Editing a minibinder against PhoB

The target is the phosphate regulon response regulator PhoB from Mucilaginibacter.

Target sequence: MNKAINETLKKILILEDNQDILEILSEWLTTAGYEVAAYDTVTDIIALTEAQQPDLVLIDYLLGGINGGEYCAQLKKHRTTGHIPVIMLSAHQRVIDSLGHYGWDAFVAKPFDLEYLTKRIDSLISE

Starting binder: MSEEREVLIRRFEKLIESIPIDPEIVERYKREFRKAVEEGKSLSELQAIFEEFKEAIKQRRRQ

The two are predicted to dock like this:
């Protein structure tokens, strides 16, 4: 009988510059059964995503004053990361829709319910 | 009020604006925190309220 290997959890990469929100998201999603890689800043989103191999990327739209949609656009255009679902978090859903779609798979408005966010994540990963 | 106190107050307000799970719980912690600030409670006392709030958020599944 082969020794059982622990099943690899689905992995979520989180980009959120607010440390309190990042802490809450990380612990909530870990309790929900996901592996979490959490970052408050990034210099090369493609390299990070390739290293982490996430099943979903969660990006705050205002990431330290930078438009997080640009990171989403980069991920979606790159051959090794373009298939990974991306959820954008934002307080300004109408402004994002007006300025253009960066290719995200779902958009979740702030303030958001943690259970609702988890359901959106589960749905996109299960596809 | 110290810079650290002001930073903590801003962190508390920002968190409420981002992840309100249960309005009754949020309003209770808002009241407790605001009252503690008005009463001049110490930074450690304000921090304790803030950490309790974060724990309440993380432990809630649905309300």
């Amino acid at each position: 009988m082969n020794k059982a290997i622990n099943e690899t959890l689905k992995k979520i990469l989180i980009l959120e510059d607010n440390q309190d929100i990042l802490e809450i998201l990380s612990e909530w999603l870990t309790t929900a059964g996901y592996e979490v890689a959490a970052y408050d800043t990034v210099t090369d989103i493609i390299a990070l995503t390739e290293a982490q191999q996430p099943d979903l990327v969660l990006i705050d739209y205002l990431l330290g004053g930078i438009n997080g949609g640009e990171y989403c656009a980069q991920l979606k255009k790159h051959r090794t990361t373009g298939h990974i679902p991306v959820i954008m978090l934002s307080a300004h859903q109408r402004v994002i829709d007006s300025l253009g779609h960066y290719g995200w798979d779902a958009f979740v408005a702030k303030p958001f319910d943690l259970e609702y966010l988890t359901k959106r994540i589960d749905s996109l990963i299960s596809e | 009020m110290s810079e650290e106190r002001e930073v903590l107050i801003r962190r508390f307000e920002k968190l409420i604006e981002s992840i309100p799970i249960d309005p009754e719980i949020v309003e209770r912690y808002k009241r407790e925190f605001r009252k503690a600030v008005e009463e001049g409670k110490s930074l450690s006392e304000l921090q304790a309220i803030f950490e309790e709030f974060k724990e309440a958020i993380k432990q809630r599944r649905r309300q």

Every structure and effect described here is a computer prediction, not a measurement.

Round 1 changes the binder's lysine 41 to arginine, lysine 58 to isoleucine, arginine 60 to glutamine and arginine 62 to lysine. Lys58, in helix 3, forms salt bridges with target Glu23 and Glu27. The others lie in loops, where only Arg60 grazes the target, at Trp28. Introducing these edits greatly decreases predicted affinity. The variant cannot be placed reliably, so contacts offer no explanation. The starting binder remains the baseline.

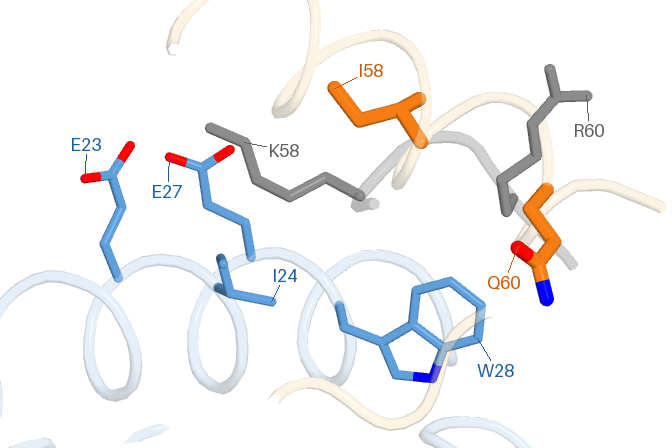
Lysine 58 to isoleucine and arginine 60 to glutamine, overlaid on the earlier pose, with old side chains gray, new ones orange and target Glu23, Glu27 and Trp28 blue. These views use one predicted model apiece and draw its polar contacts as dashes; the discussion ignores those that don't recur across predictions.

Round 2 changes proline 20 to lysine and arginine 34 to phenylalanine. Loop residue Pro20 rests against target Pro111; Arg34, in helix 2, has no lasting contact. With these edits, binding is predicted to be far better. Lys20 lies along target Pro111, Phe112 and Asp113, and forms a backbone-to-backbone hydrogen bond with Phe112. Proline lacks an amide hydrogen, so replacing it plausibly allows this pairing. Phe34 stays off the interface, though neither edit is tested alone. Both enter the baseline.

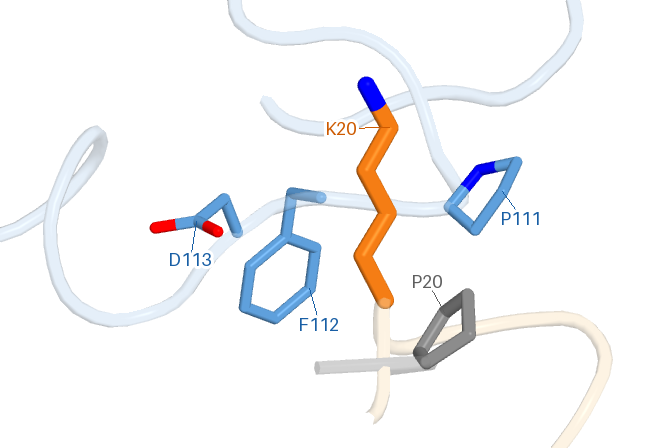
Proline 20 to lysine, beside target Pro111, Phe112 and Asp113.

Round 3 changes lysines 14 and 54 to leucine. Lys14, in helix 1, grazes target Asn18; Lys54, in helix 3, bridges to target Asp20 and Glu23. Predicted association is disfavored relative to the baseline. Leu54 keeps only a contact with target Ile24, so the likely cost is lost charge pairing.

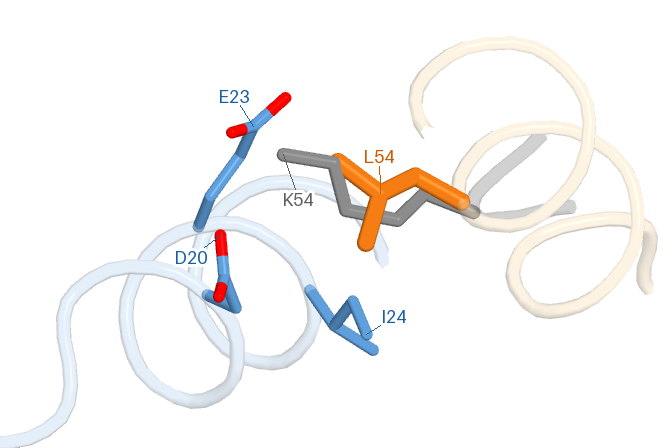
Lysine 54 to leucine, near target Asp20, Glu23 and Ile24.

Round 4 changes arginine 11 to methionine and lysine 58 to serine. Arg11, in helix 1, pairs with target Asp20, and Lys58 covers target Ile24 besides making its salt bridges. Against the baseline, modelled binding is far inferior. Met11 merely brushes Asp20, and Ser58 only hydrogen-bonds to target Glu27. Lost charges and lost packing may both matter.

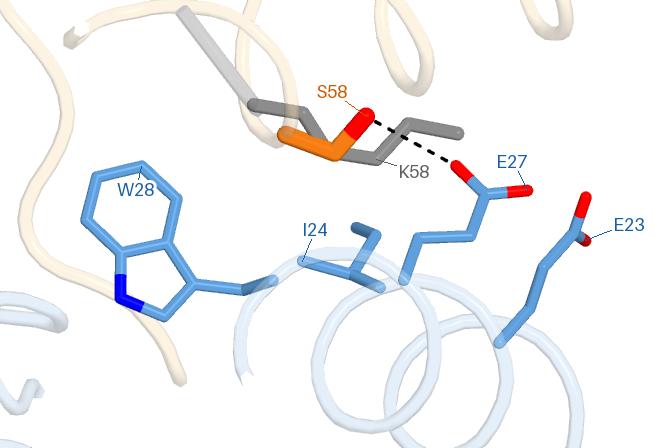
Lysine 58 to serine, near target Glu23, Ile24 and Glu27.

Round 5 changes valine 7 to isoleucine, serine 18 to threonine, lysine 20 to glycine and arginine 60 to glutamine. In helix 1, Val7 is off the interface, while Ser18 meets target Ile21 and the Phe112 backbone. The baseline's Arg60 touches target Trp28 and pairs with Glu115. These edits leave predicted affinity about unchanged, and are not kept. Thr18 adds target Lys110, Gln60 loses the salt bridge, and Gly20 retains only its backbone bond, suggesting that this bond matters more than the side chain.

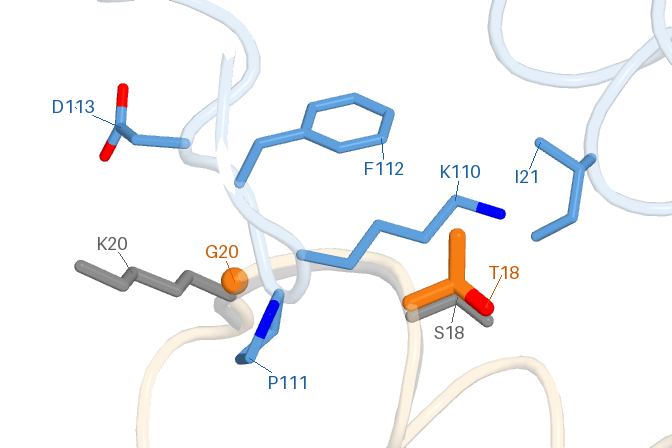
Serine 18 to threonine and lysine 20 to glycine, with target Ile21, Lys110 and Phe112.

Round 6 changes arginine 11 to lysine, leucine 15 to aspartate, phenylalanine 50 to leucine and glutamate 51 to glutamine. The first three, from helices 1 and 3, contact target Asp20; Glu51 sits near target Glu23. Binding is expected to be much poorer. No reliable pose emerges, but Asp15 would plausibly be repelled by target Asp20.

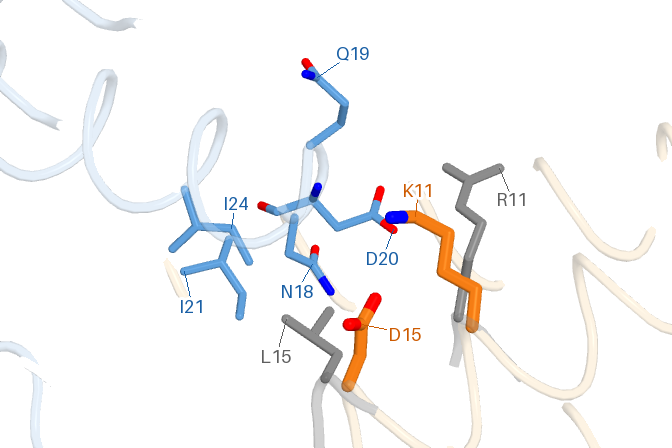
Leucine 15 to aspartate and arginine 11 to lysine, overlaid on the earlier pose near target Asp20 and Ile24.

Round 7 changes arginines 11 and 60 to lysine, isoleucine 19 to leucine and phenylalanine 50 to tyrosine. Loop residue Ile19 nestles among target Ile24, Phe112 and Leu114. Computed association is disfavored. Leu19 keeps those contacts and Tyr50 hydrogen-bonds to target Asp20, but both arginine salt bridges vanish, perhaps because lysine has less reach.

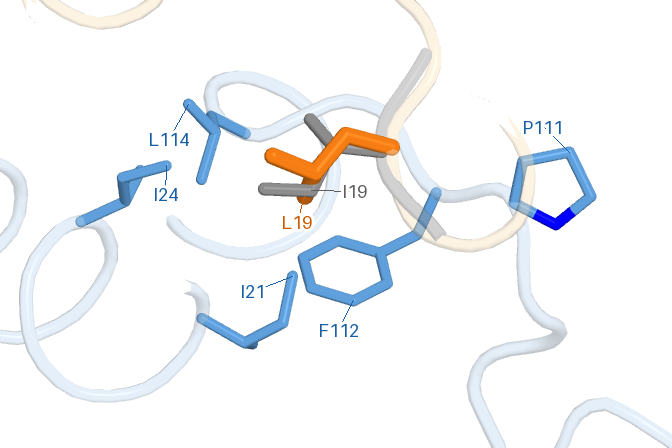
Isoleucine 19 to leucine, among target Ile24, Phe112 and Leu114.

Round 8 changes glutamate 17 to aspartate and lysine 20 to valine. Glu17, in helix 1, skims target Lys110 and Pro111. Predicted binding is indistinguishable from the baseline, which stays. Both positions retain their contacts, so position 20 apparently needs no charge.

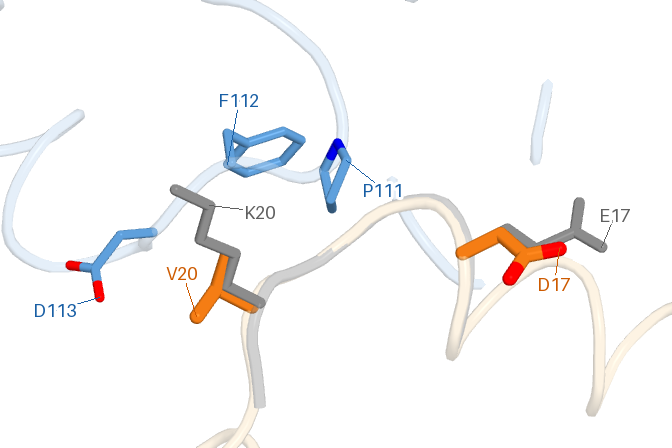
Lysine 20 to valine and glutamate 17 to aspartate, with target Pro111, Phe112 and Asp113.

Round 9 changes glutamate 51 to serine and lysine 58 to isoleucine, both near target Glu23. Introducing them leaves predicted affinity about level, and the baseline stands. Ile58 loses the salt bridges but still lies against target Ile24 and Glu27, while Ser51 removes a repulsion. Either packing suffices at 58, or the two effects cancel.

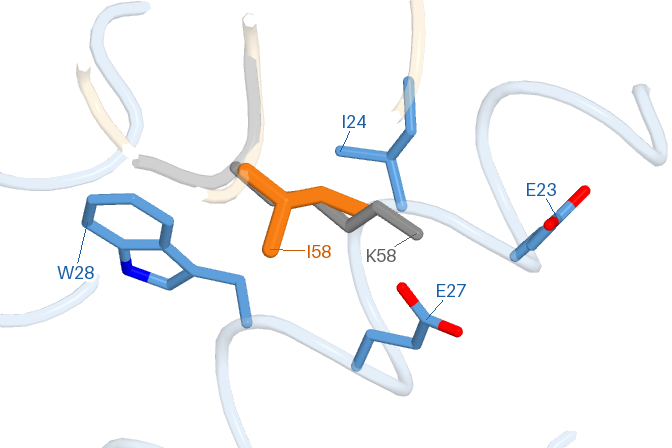
Lysine 58 to isoleucine, with target Glu23, Ile24 and Glu27.

Round 10 changes lysine 20 to histidine, beside target Phe112, and lysine 54 to threonine, facing target Asp20 and Glu23. Binding is predicted to be poorer. His20 preserves the backbone bond, whereas Thr54 reaches neither acid, again implicating the charge at 54.

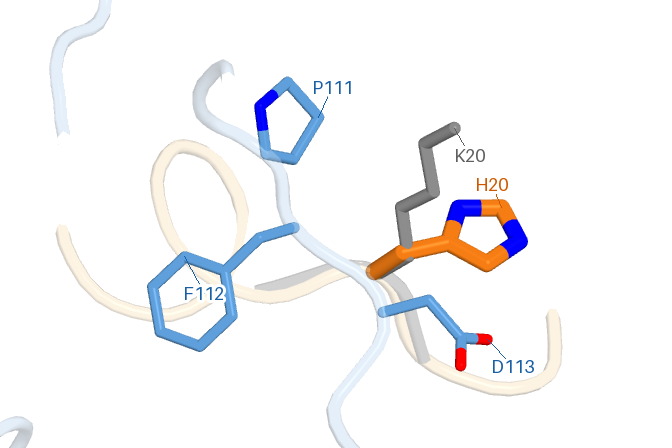
Lysine 20 to histidine, beside target Pro111, Phe112 and Asp113.

Round 11 changes lysine 54 to arginine and lysine 58 to tryptophan. Both lysines lie across target Ile24. Modelled association is strongly disfavored. Arg54 keeps its salt bridges and Trp58 meets target Glu27 and Trp28, but both leave Ile24, and binder Lys14 approaches the like-charged target Lys110. Charge at 54 alone seems insufficient.

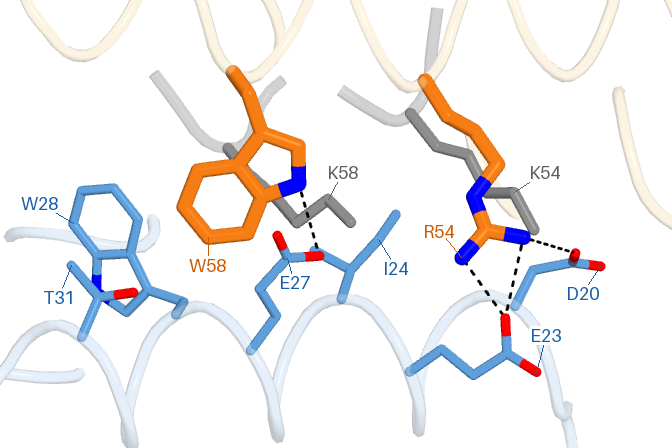
Lysine 58 to tryptophan and lysine 54 to arginine, with target Asp20, Glu23, Ile24 and Trp28.

Round 12 changes lysine 14 to asparagine, near target Asn18, and lysine 20 to isoleucine, along target Pro111 to Asp113. Computed binding matches the baseline, which is retained. The contacts persist, suggesting that both positions are tolerant.

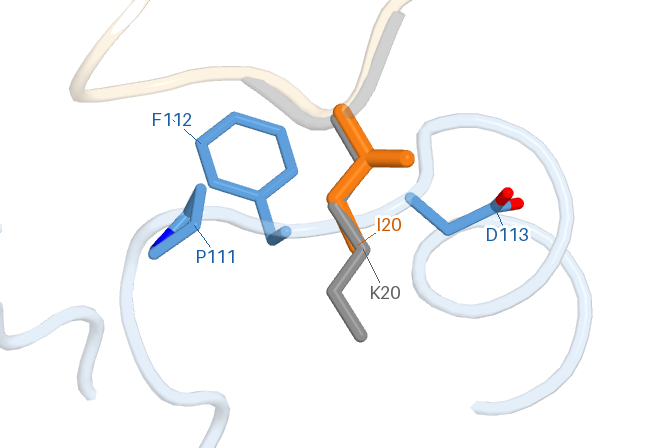
Lysine 20 to isoleucine, beside target Pro111, Phe112 and Asp113.

Round 13 changes lysine 14 to alanine, leucine 15 to phenylalanine, lysine 20 to arginine and arginine 60 to lysine. Leu15 touches target Asp20 and Ile24. Together the edits decrease predicted affinity. Phe15 adds target Ile21, Arg20 keeps its backbone bond with less packing, and Lys60 leaves the interface. Bulk at 15 or the lost contacts could be responsible.

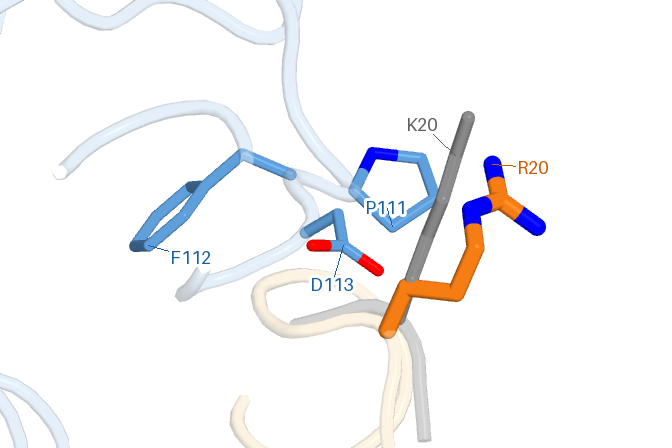
Lysine 20 to arginine, beside target Pro111, Phe112 and Asp113.

Round 14 changes isoleucine 19 to tyrosine and lysine 58 to histidine; both originals touch target Ile24. Binding is expected to be far poorer. Tyr19 hydrogen-bonds to the backbone of target Ile21 but may crowd this nonpolar patch, while His58 leaves Ile24 and forms no salt bridge.

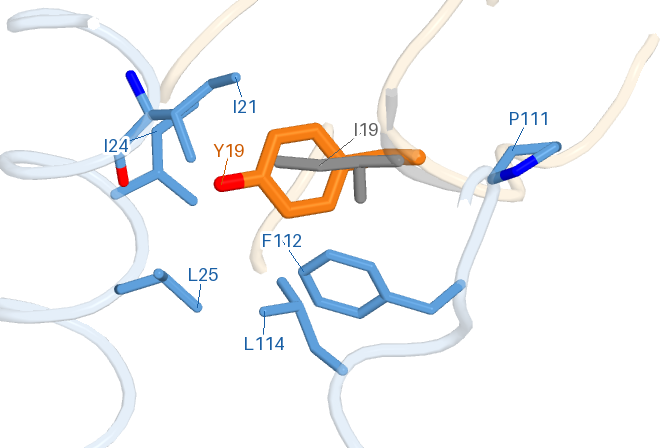
Isoleucine 19 to tyrosine, among target Ile21, Ile24, Phe112 and Leu114.

Round 15 changes arginine 11 to asparagine, leucine 15 to isoleucine, serine 18 to tryptophan and lysine 58 to phenylalanine. The originals line the target helix from Asp20 to Glu27. Predicted association is heavily disfavored. Both aromatics gain contacts, but Asn11 offers hydrogen bonds in place of the salt bridge to Asp20, one possible cause among several.

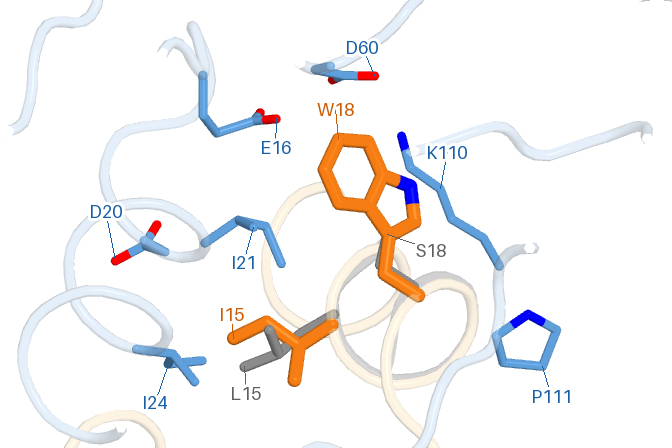
Serine 18 to tryptophan and leucine 15 to isoleucine, with target Glu16, Ile21, Ile24 and Lys110.

Round 16 changes arginine 11 to leucine, opposite target Asp20, and glutamate 17 to histidine, near target Lys110. Modelled binding is far inferior to the baseline. His17 remains peripheral, so the missing salt bridge at 11 is the likelier cause.

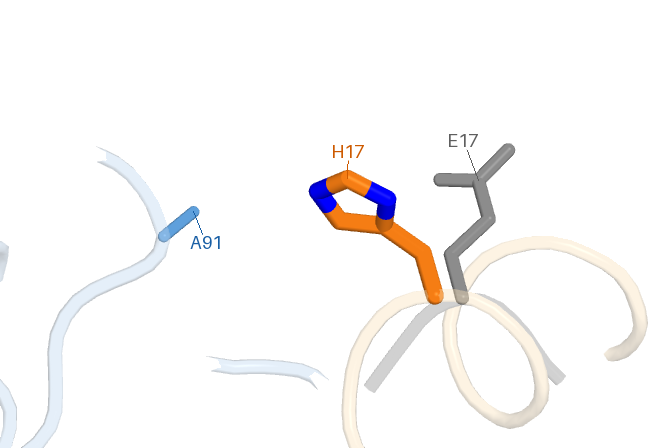
Glutamate 17 to histidine, with target Ala91.

Round 17 changes isoleucine 19 to phenylalanine, lysine 20 to threonine, phenylalanine 50 to glutamine and glutamate 51 to phenylalanine. The loop pair touches target Phe112; the helix pair faces target Asp20 and Glu23. These edits sharply decrease predicted affinity. Phe19 occupies the same patch, Gln50 hydrogen-bonds to Asp20, and binder Leu15 loses target Ile24. The ring at 19 may displace its neighbors.

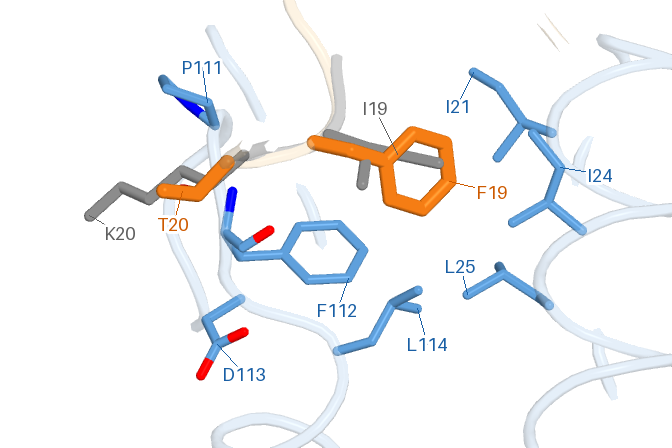
Isoleucine 19 to phenylalanine and lysine 20 to threonine, with target Ile24, Phe112 and Asp113.

Round 18 changes serine 18 to valine, against target Ile21, and lysine 54 to histidine, opposite target Asp20 and Glu23. Binding is predicted to be much poorer. Val18 keeps the backbone bond, but the mostly neutral His54 forms neither salt bridge, probably the main loss.

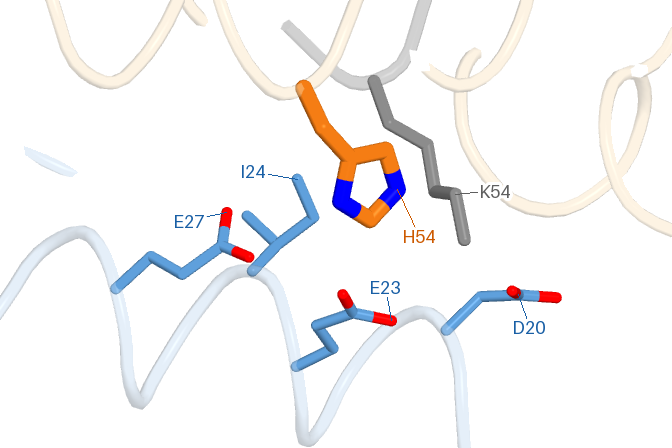
Lysine 54 to histidine, near target Asp20, Glu23 and Ile24.

Round 19 changes leucine 15 to valine, serine 18 to threonine, lysine 58 to valine and arginine 61 to proline. The first three contact target Ile21 or Ile24; loop residue Arg61 has no steady partner. Predicted association is favored over the baseline. Val15 retains Ile24, Thr18 adds target Lys110, Val58 covers target Ile24, Glu27 and Trp28, and Pro61 grazes target Glu115. Binder Ile19 also regains Ile21. Compact branched side chains may fit more snugly, though no edit is isolated. All four are kept.

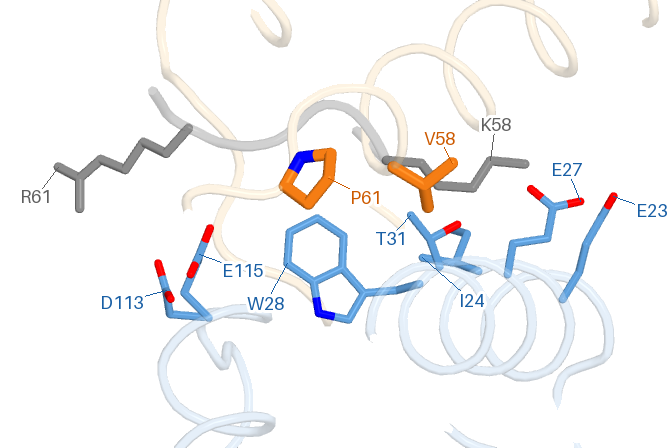
Lysine 58 to valine and arginine 61 to proline, with target Ile24, Glu27, Trp28 and Glu115.

The best design combines rounds 2 and 19, and is predicted to bind far better than the start.

Final binder: MSEEREVLIRRFEKVIETIKIDPEIVERYKREFFKAVEEGKSLSELQAIFEEFKEAIVQRPRQ

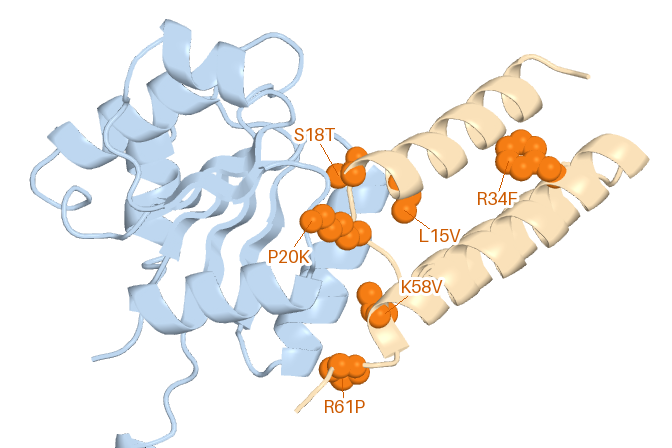
The final complex, with the target pale blue, the binder pale orange and side chains that differ from the start as orange spheres.

The predictions favor a binder that pairs with this target's acids while covering the nonpolar patch beside them. Binder Arg11 should face target Asp20, and binder Lys54 should bridge Asp20 and Glu23 while lying across Ile24. Every variant replacing either fares worse, although always alongside other edits. Modest aliphatic side chains, such as binder Val15, Ile19, Ile57 and Val58, suit the surface around target Ile24. Binder Phe50 rests against target Asp20, but its own contribution is unresolved.

Binder positions 18 and 20 should pair their backbones with target Phe112. Serine or threonine suits 18, while 20 accepts lysine, valine, isoleucine or even glycine. The predictions argue against proline at 20 and losing the positive charge at 11 or 54, and, more tentatively, against an acid at 15 or aromatic rings at 15, 19 and 58.